# Mutating an antibody Fv against a thiol-disulfide isomerase

The target was a thiol-disulfide isomerase from Candidatus Kinetoplastibacterium.

Target sequence: MILTPDKKIELLKNNDNSFLIACLCAEWCGICREYKSKFHELSEKMTEHYFYWIDVEENIDLINDEDITDFPTILIQNRRKIFFLGPVNTNINRLIKIIGNINLNDQNISTNIPNIWEKLEKN

Starting Fv, with each chain numbered sequentially: VH: EVQLVESGGGLMRPGGSLKLSCAASGFTFSKSMMSWVRQTPEKRLEWVAYIFGGSGNIYYADTEKGRFTISRDNAKNTLYLQLSSLKIEDTAMYYCVRHLIKYGGRGYWGQGTSVTVSS VL: DIKMTQSPSSMYASLGERVTFTCKASQDVKLLVSWFQQRPGKSPKTLIYRASNLADGVPSRFSGSGSGQDYSLTISSLEYEDMGVYFCLQLGNDPPTFGGGTKLELK

In silico complex, binder last:
Amino acid sequence: MILTPDKKIELLKNNDNSFLIACLCAEWCGICREYKSKFHELSEKMTEHYFYWIDVEENIDLINDEDITDFPTILIQNRRKIFFLGPVNTNINRLIKIIGNINLNDQNISTNIPNIWEKLEKN
Amino acid sequence: EVQLVESGGGLMRPGGSLKLSCAASGFTFSKSMMSWVRQTPEKRLEWVAYIFGGSGNIYYADTEKGRFTISRDNAKNTLYLQLSSLKIEDTAMYYCVRHLIKYGGRGYWGQGTSVTVSS
Amino acid sequence: DIKMTQSPSSMYASLGERVTFTCKASQDVKLLVSWFQQRPGKSPKTLIYRASNLADGVPSRFSGSGSGQDYSLTISSLEYEDMGVYFCLQLGNDPPTFGGGTKLELK
């Protein structure tokens, strides 16, 4: 199931192996519109994770970092740290591989993007 | 300051090929979404193709897919458009455009390079 | 493809007048409309994005509005430098498509 930041969702599962997987995109971008269906299909298969679709123009105060210059851009985190932040091609197998390679002991990725998990809980 | 300088236009016969270039400066080219837009002699604007910097994702408008190829060389800060199997209706001013992908894909346009296809 | 129909194709107006350009999409484009100005001999410049947002450095006399299939660009008080051709662009469906333009000339 694809979630959106405008929905107030109580994230009750505090499992370190459950990730927030966000796709940062814009509705004006045709590549984003095509990728959204692939992202949705993956969210139906990986039900242990929270899949978020974030339109950067509708969520400027959530994602207010000029380092987001490419679509689609994927952010993967749990409550404590960010495991991935970067642009991806439109082949969904790239995202599947990225998710599968996450190690919970990896170092946090330093970024100016705020912890999205915390912000979604307060909404 | 953003600068975009197109080159490589000229007079061609139908069926010919041409490679357009756009030299970019004043911004981080390797991270920027770039596109080609053309303006016909009737002053109509047509989107040709766009390409992302990091992901390399590409989009082509309709029928141009088989005849045109967009590419980039991030080391040389240069955007390219390969035009093949040229037709008379390809006659246009070809603009290189840099996009800010936030803020509605806001674009900065070059001065254009002219392509004329006639028999 | 989405057809963007601009009206009028040309207009004459006097300095200080309020002018409005319209653009009608052949189907709903969900506010994903930009407006461009092309001054004589120059390349196009973005004025408005996402129907109503003013681009940086654009004078406040420019404004955009609309929804669904119907969009407009307004100049509240025409200045000499506003002469040129105005284009709309829809980004709501592939491929992106431009309107045919409206030429603005001074009386």

Every structure and effect on binding described here is a computed prediction, a plausible guess rather than a measurement.

## 1. Heavy Gly54Leu + heavy Lys102Arg + light Asn93Arg

This trio was predicted to be beneficial and replaced the starting design as the baseline. In CDR-H2, heavy Leu54 kept the glycine's backbone hydrogen bond to target Asp70 and added a side chain that rested against Asp70 and Pro87.

In CDR-H3, heavy Lys102 had touched target Val56 and hydrogen-bonded to the backbone of Ile63. Arginine, whose guanidinium group can donate hydrogen bonds in several directions, kept these contacts, bonded to the backbones of target Val56 and Ile60, and formed a salt bridge with Asp65. Light residue 93 only grazed target Arg33 before and after. The heavy mutations seem the likelier contributors, though none was tested alone.

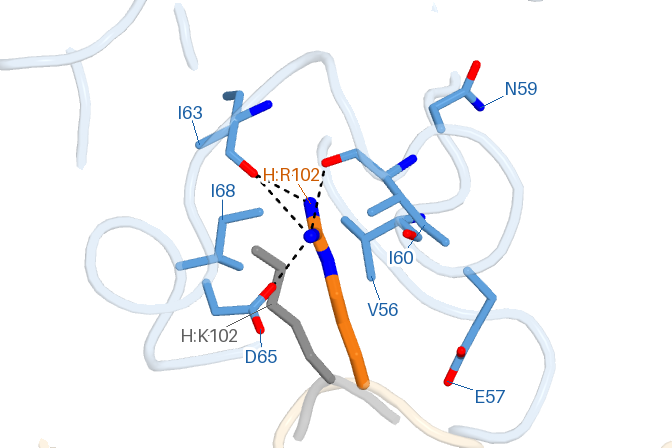
Heavy Lys102Arg near target Val56, Ile60, Ile63 and Asp65, with the old side chain in gray, the new one in orange and target residues in blue. The close-ups each come from a single predicted structure, whose polar contacts are dashed; the description keeps to bonds found in a majority of the models.

## 2. Light Arg50Asn + light Leu91Phe + light Asp94Trp

The variant underperformed the baseline in silico and was dropped. Light Arg50 in CDR-L2 had formed a salt bridge with target Glu57, and light Asp94 in CDR-L3 another with target Arg33. The uncharged replacements gave these up. Light Phe91 stayed against target Trp28 but lost the backbone hydrogen bond to Arg33.

Light Trp94 spread across target Trp28, Cys29, Gly30 and Arg33, while light Leu32 left target Glu27 and Trp28 for Glu57. The added aromatic surface apparently did not make up for the lost polar pairings.

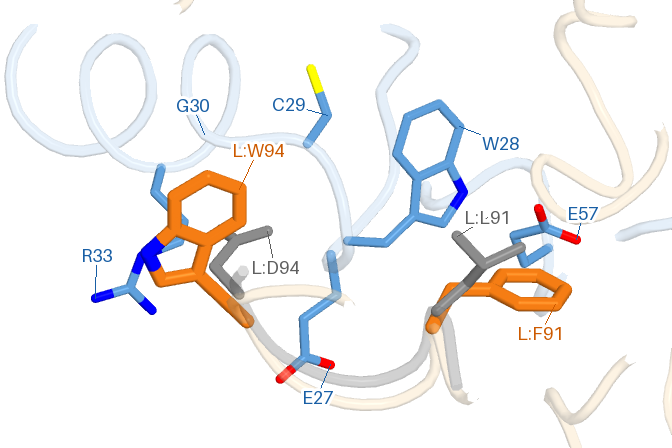
Light Asp94Trp + light Leu91Phe near target Trp28, Gly30 and Arg33, with the old binder superimposed on the new pose.

## 3. Heavy Asn57Thr

This single mutation was predicted to be strongly deleterious, so the asparagine stayed. From CDR-H2, heavy Asn57 had hydrogen-bonded to the backbones of target Phe71 and Val88. Threonine merely leaned on target Ile31, and the contact between heavy Leu54 and target Pro87 was among several lost elsewhere.

Both side chains are small and polar, but threonine's hydroxyl probably cannot span the same backbone groups as the longer amide.

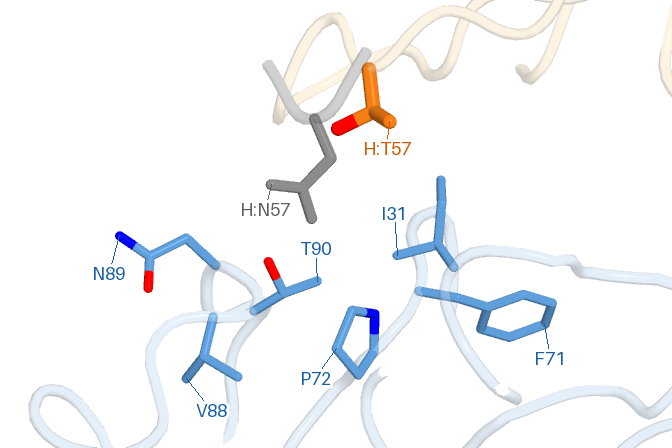
Heavy Asn57Thr beside target Ile31, Phe71 and Val88.

## 4. Heavy Ile101Val

Shortening this CDR-H3 residue was predicted to be neutral, and the baseline stood. Heavy Ile101 had lain along target Ile68, Thr69, Asp70 and Phe71, whereas valine reached only Thr69 and Phe71. Those remaining contacts may be the ones that matter, with either branched hydrophobic side chain able to supply them.

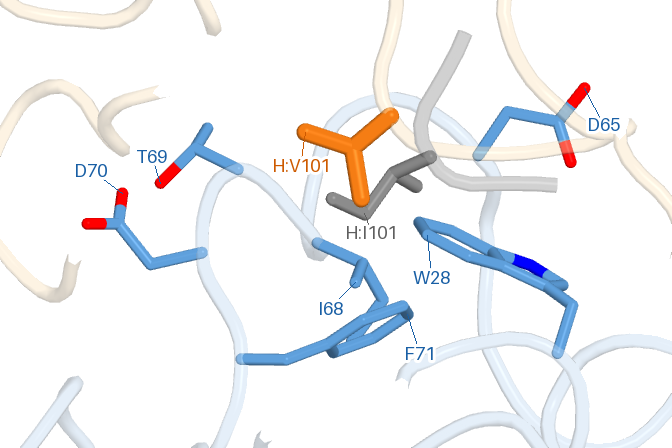
Heavy Ile101Val alongside target Ile68, Thr69, Asp70 and Phe71.

## 5. Light Asp94Tyr

By the score, this variant was level with the baseline, and it was not adopted. Light Asp94's salt bridge to target Arg33 gave way to a tyrosine lying against Gly30 and Arg33. Other contacts shifted too: heavy Tyr59 met target Gly30, while heavy Tyr103 lost its hydrogen bond to target Asp65.

Gains and losses seem to have cancelled. This suggests that losing the Arg33 salt bridge was not enough by itself to explain variant 2.

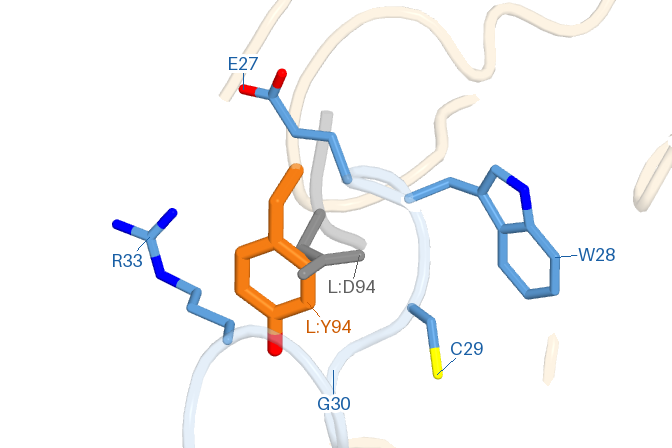
Light Asp94Tyr near target Gly30 and Arg33, with the old binder overlaid on the new pose.

## 6. Light Leu32Arg

Arginine at this CDR-L1 position was expected to enhance affinity, and the variant became the baseline. Light Leu32 had made nonpolar contact with target Glu27 and Trp28. Arginine instead formed salt bridges with target Asp55, Glu57 and Glu58.

There were costs, as heavy Tyr103 and Gly104 lost their backbone hydrogen bonds to target Glu57, although heavy Tyr50 and light Asp94 picked up contact with target Trp28. The simplest reading is that a long, positive side chain suits this acidic cluster well enough to pay for the rearrangement.

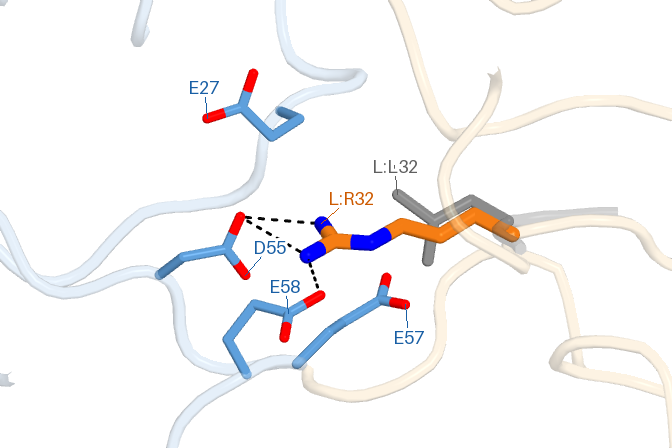
Light Leu32Arg with target Glu27, Asp55, Glu57 and Glu58, the old binder superimposed on the new pose.

## 7. Heavy Gly105Asn + heavy Gly107Leu

The pair outperformed the baseline in silico and was carried forward. Neither CDR-H3 position touched the target consistently, before or after, so direct contacts do not explain the gain.

Nearby, heavy Arg102 gained hydrogen bonds to the backbones of target Asp65 and Ile68 and settled against Ile68. Replacing flexible glycines may have steadied the loop in a useful shape, but that is an inference, and the two mutations were not separated.

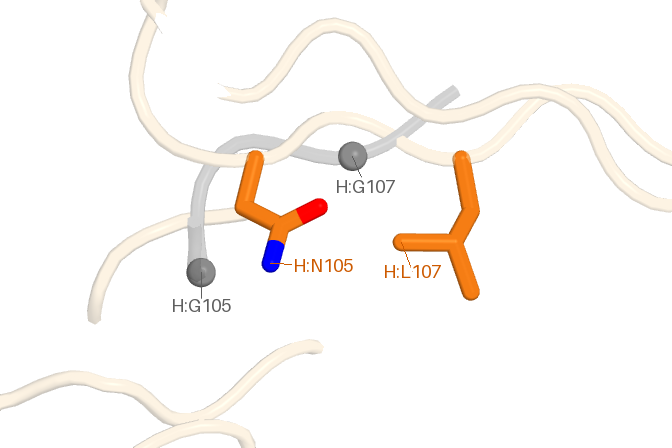
Heavy Gly105Asn + heavy Gly107Leu, with no target residue near enough to be drawn.

## 8. Heavy Met33Leu + light Asp94Leu

Together these mutations were expected to reduce affinity sharply, and neither was kept. In CDR-H1, heavy residue 33 touched target Trp28 as either methionine or leucine.

The visible change was larger at light residue 94. In this baseline the aspartate nestled against target Trp28, Cys29 and Gly30, hydrogen-bonded to the Gly30 backbone, and used its own backbone to bond with Trp28 and Arg33. Leucine touched Gly30 and Arg33 but made none of those bonds, and light Lys30 lost its salt bridge to target Glu27. The position may have grown more demanding since it tolerated tyrosine, or leucine may simply fit less well. The heavy mutation could also share the blame.

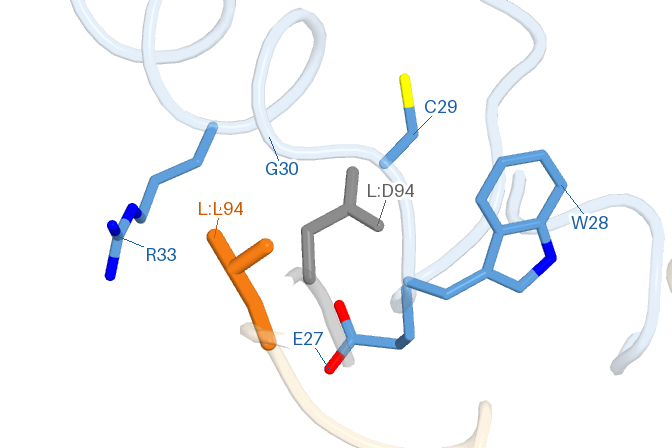
Light Asp94Leu near target Trp28, Cys29, Gly30 and Arg33, with the old binder overlaid on the new pose.

## 9. Heavy Arg102Lys + light Arg32Leu

Restoring these two starting residues was inferior by the score, so both arginines remained. Heavy Lys102 formed a salt bridge with target Asp65 but lacked arginine's hydrogen bonds to the Asp65 and Ile68 backbones. Light Leu32 touched target Trp28 and Glu57 but could not pair with the charges of Glu57 and Glu58. The result agreed with variant 6, though it did not reveal how much the lysine alone cost.

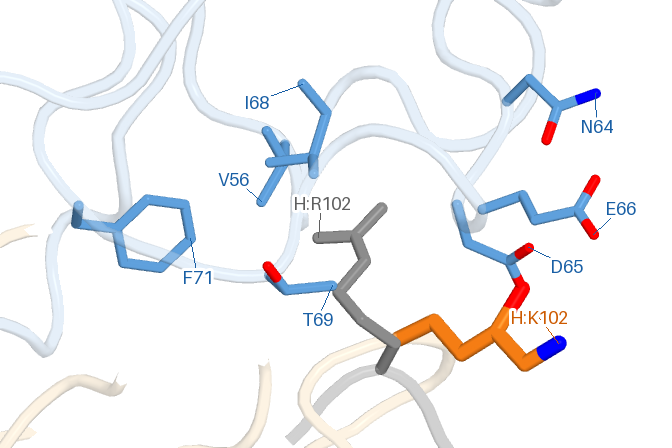
Heavy Arg102Lys among target Val56, Asp65 and Ile68.

## 10. Heavy Phe52Ile + heavy Arg102Gly

This variant fell far short of the baseline in silico and was discarded. In CDR-H2, the ring of heavy Phe52 had sat among target Cys29, Ile31, Asp70 and Phe71, and isoleucine no longer reached Cys29. Glycine at heavy position 102 made no lasting contact, giving up arginine's hold on target Val56, Asp65 and Ile68. Either loss, or both, could account for the drop.

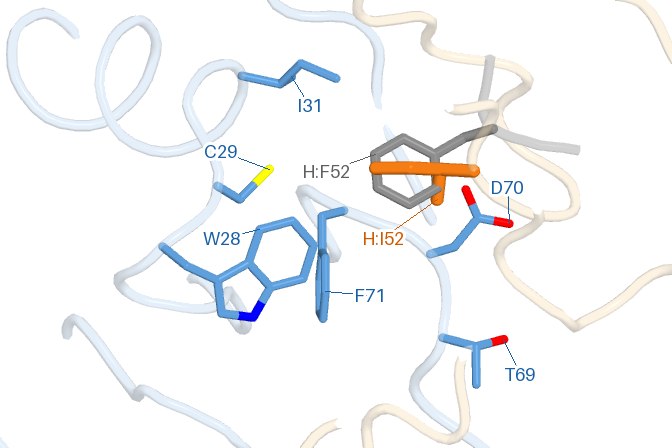
Heavy Phe52Ile facing target Cys29, Ile31, Asp70 and Phe71.

## 11. Heavy Phe52Lys + heavy Ile58Met + light Arg32Tyr

The combination was predicted to be severely deleterious and was set aside. The variant could not be placed reliably on the target, so its new contacts are unknown.

Judging from the baseline, lysine would bring a charge into the largely hydrophobic site of heavy Phe52, and tyrosine would remove light Arg32's salt bridges to target Glu57 and Glu58. Heavy Ile58 had only brushed target Ile31, making it a weaker suspect.

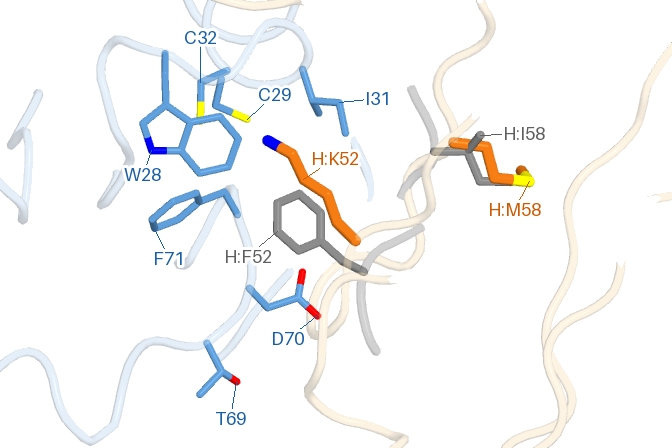
Heavy Phe52Lys + heavy Ile58Met near target Cys29, Ile31 and Phe71, with the variant superimposed on the baseline's pose.

## 12. Heavy Phe52Arg + heavy Arg102Gln + light Leu91Asp

By the score this variant was far inferior, leaving the baseline unchanged. Again, no trustworthy arrangement of the complex emerged. Arginine may be poorly suited to the nonpolar surroundings of heavy Phe52, and glutamine lacks the charge and reach of heavy Arg102. Light Leu91 had only skimmed target Trp28, but aspartate would put a charge near that ring. All of these explanations remain conjecture.

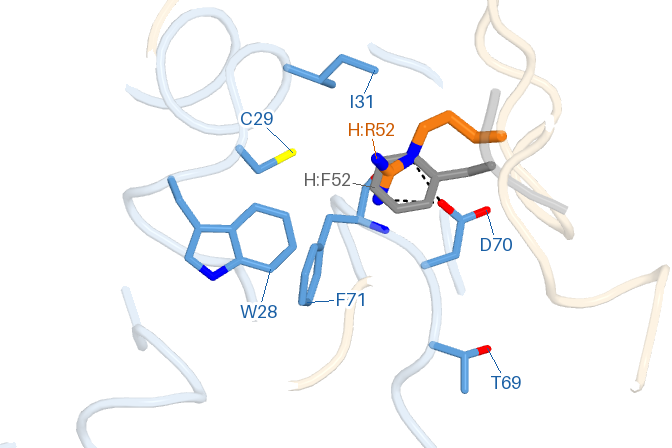
Heavy Phe52Arg with target Trp28, Cys29, Ile31 and Phe71.

## 13. Heavy Phe52Leu + light Leu91Phe

A large reduction in affinity was predicted for this pair, which was not retained. Light residue 91 stayed at the fringe of target Trp28. Heavy Leu52, like isoleucine earlier, kept target Ile31, Asp70 and Phe71 but lost Cys29. Heavy Arg102 also lost its hydrogen bonds to the target Asp65 and Ile68 backbones, while gaining contact with Asp67.

Hydrophobicity alone may therefore be insufficient at heavy position 52. However, light Leu91Phe also appeared in the underperforming variant 2 and cannot be cleared.

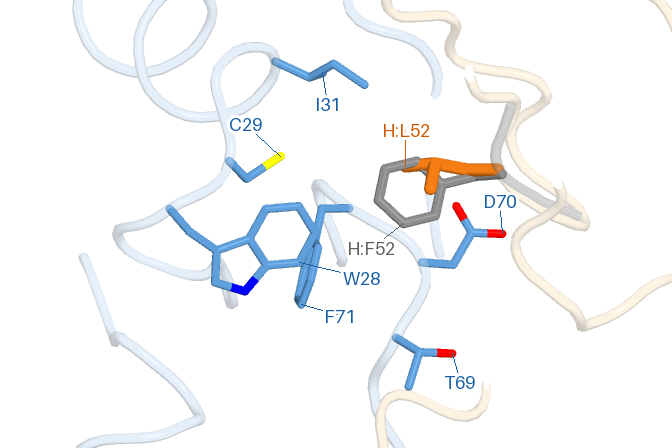
Heavy Phe52Leu beside target Cys29, Ile31, Asp70 and Phe71.

## 14. Heavy Leu54Asn + heavy Ile58Lys

These mutations were expected to leave affinity about the same, and the baseline was kept. Heavy Asn54 preserved the backbone hydrogen bond to target Asp70 but lost touch with Pro87. Heavy residue 58 remained marginal to target Ile31. The Pro87 contact thus looked dispensable, hinting that heavy Leu54 was not the main source of the gain in variant 1.

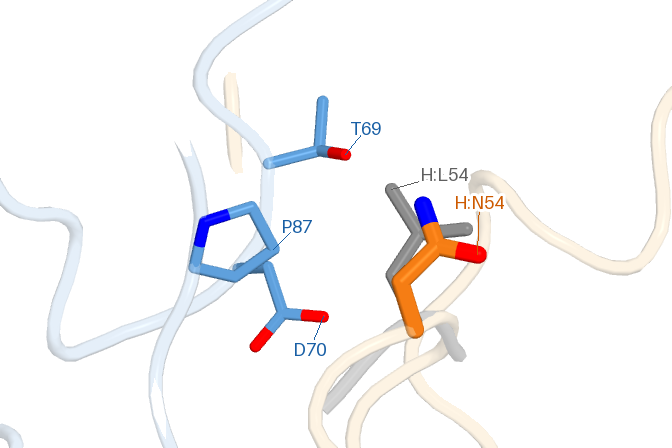
Heavy Leu54Asn near target Thr69, Asp70 and Pro87.

## The best design

Variant 7 was the best overall and far outperformed the starting Fv in silico, with a confidently predicted interface. It carried heavy Gly54Leu + Lys102Arg + Gly105Asn + Gly107Leu and light Leu32Arg + Asn93Arg.

Final sequence: VH: EVQLVESGGGLMRPGGSLKLSCAASGFTFSKSMMSWVRQTPEKRLEWVAYIFGLSGNIYYADTEKGRFTISRDNAKNTLYLQLSSLKIEDTAMYYCVRHLIRYGNRLYWGQGTSVTVSS VL: DIKMTQSPSSMYASLGERVTFTCKASQDVKLRVSWFQQRPGKSPKTLIYRASNLADGVPSRFSGSGSGQDYSLTISSLEYEDMGVYFCLQLGRDPPTFGGGTKLELK

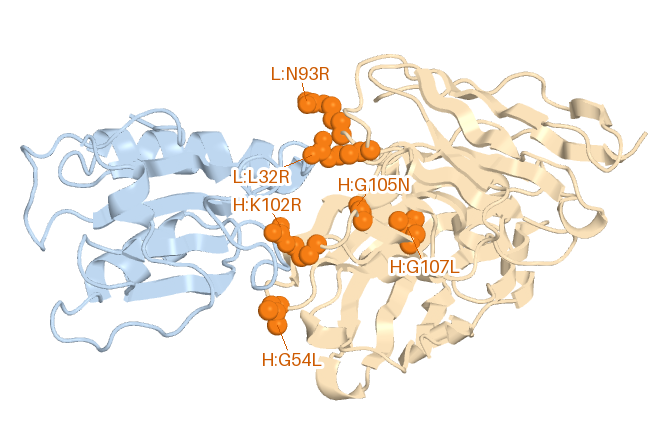
The whole final complex, with the target in pale blue, the binder in pale orange and side chains that differ from the start as orange spheres.

## What this target wants from a binder

In CDR-H2, the predictions favor an asparagine at heavy 57 to bond with the target's Phe71 and Val88 backbones. They also appear to favor phenylalanine at heavy 52, against target Cys29, Ile31 and Phe71. Every variant lacking that ring fared far worse, although each carried other mutations.

The target's acidic loop residues favor arginine: at light 32 for salt bridges to Glu57 and Glu58, and probably at heavy 102 for backbone hydrogen bonds around Asp65 and Ile68. Heavy Asn105 and Leu107 are favored as a pair over glycines, perhaps for loop shape. Aspartate at light 94 fits the target's Trp28 to Gly30 stretch, though tyrosine was tolerated in an earlier baseline.

There appears to be some freedom at heavy 54 and 58, and heavy 101 accepts valine as well as isoleucine. The predictions argue against threonine at heavy 57 and, less directly, against aliphatic or charged residues at heavy 52, removing the key arginines, or trading several polar contacts at once for hydrophobic bulk.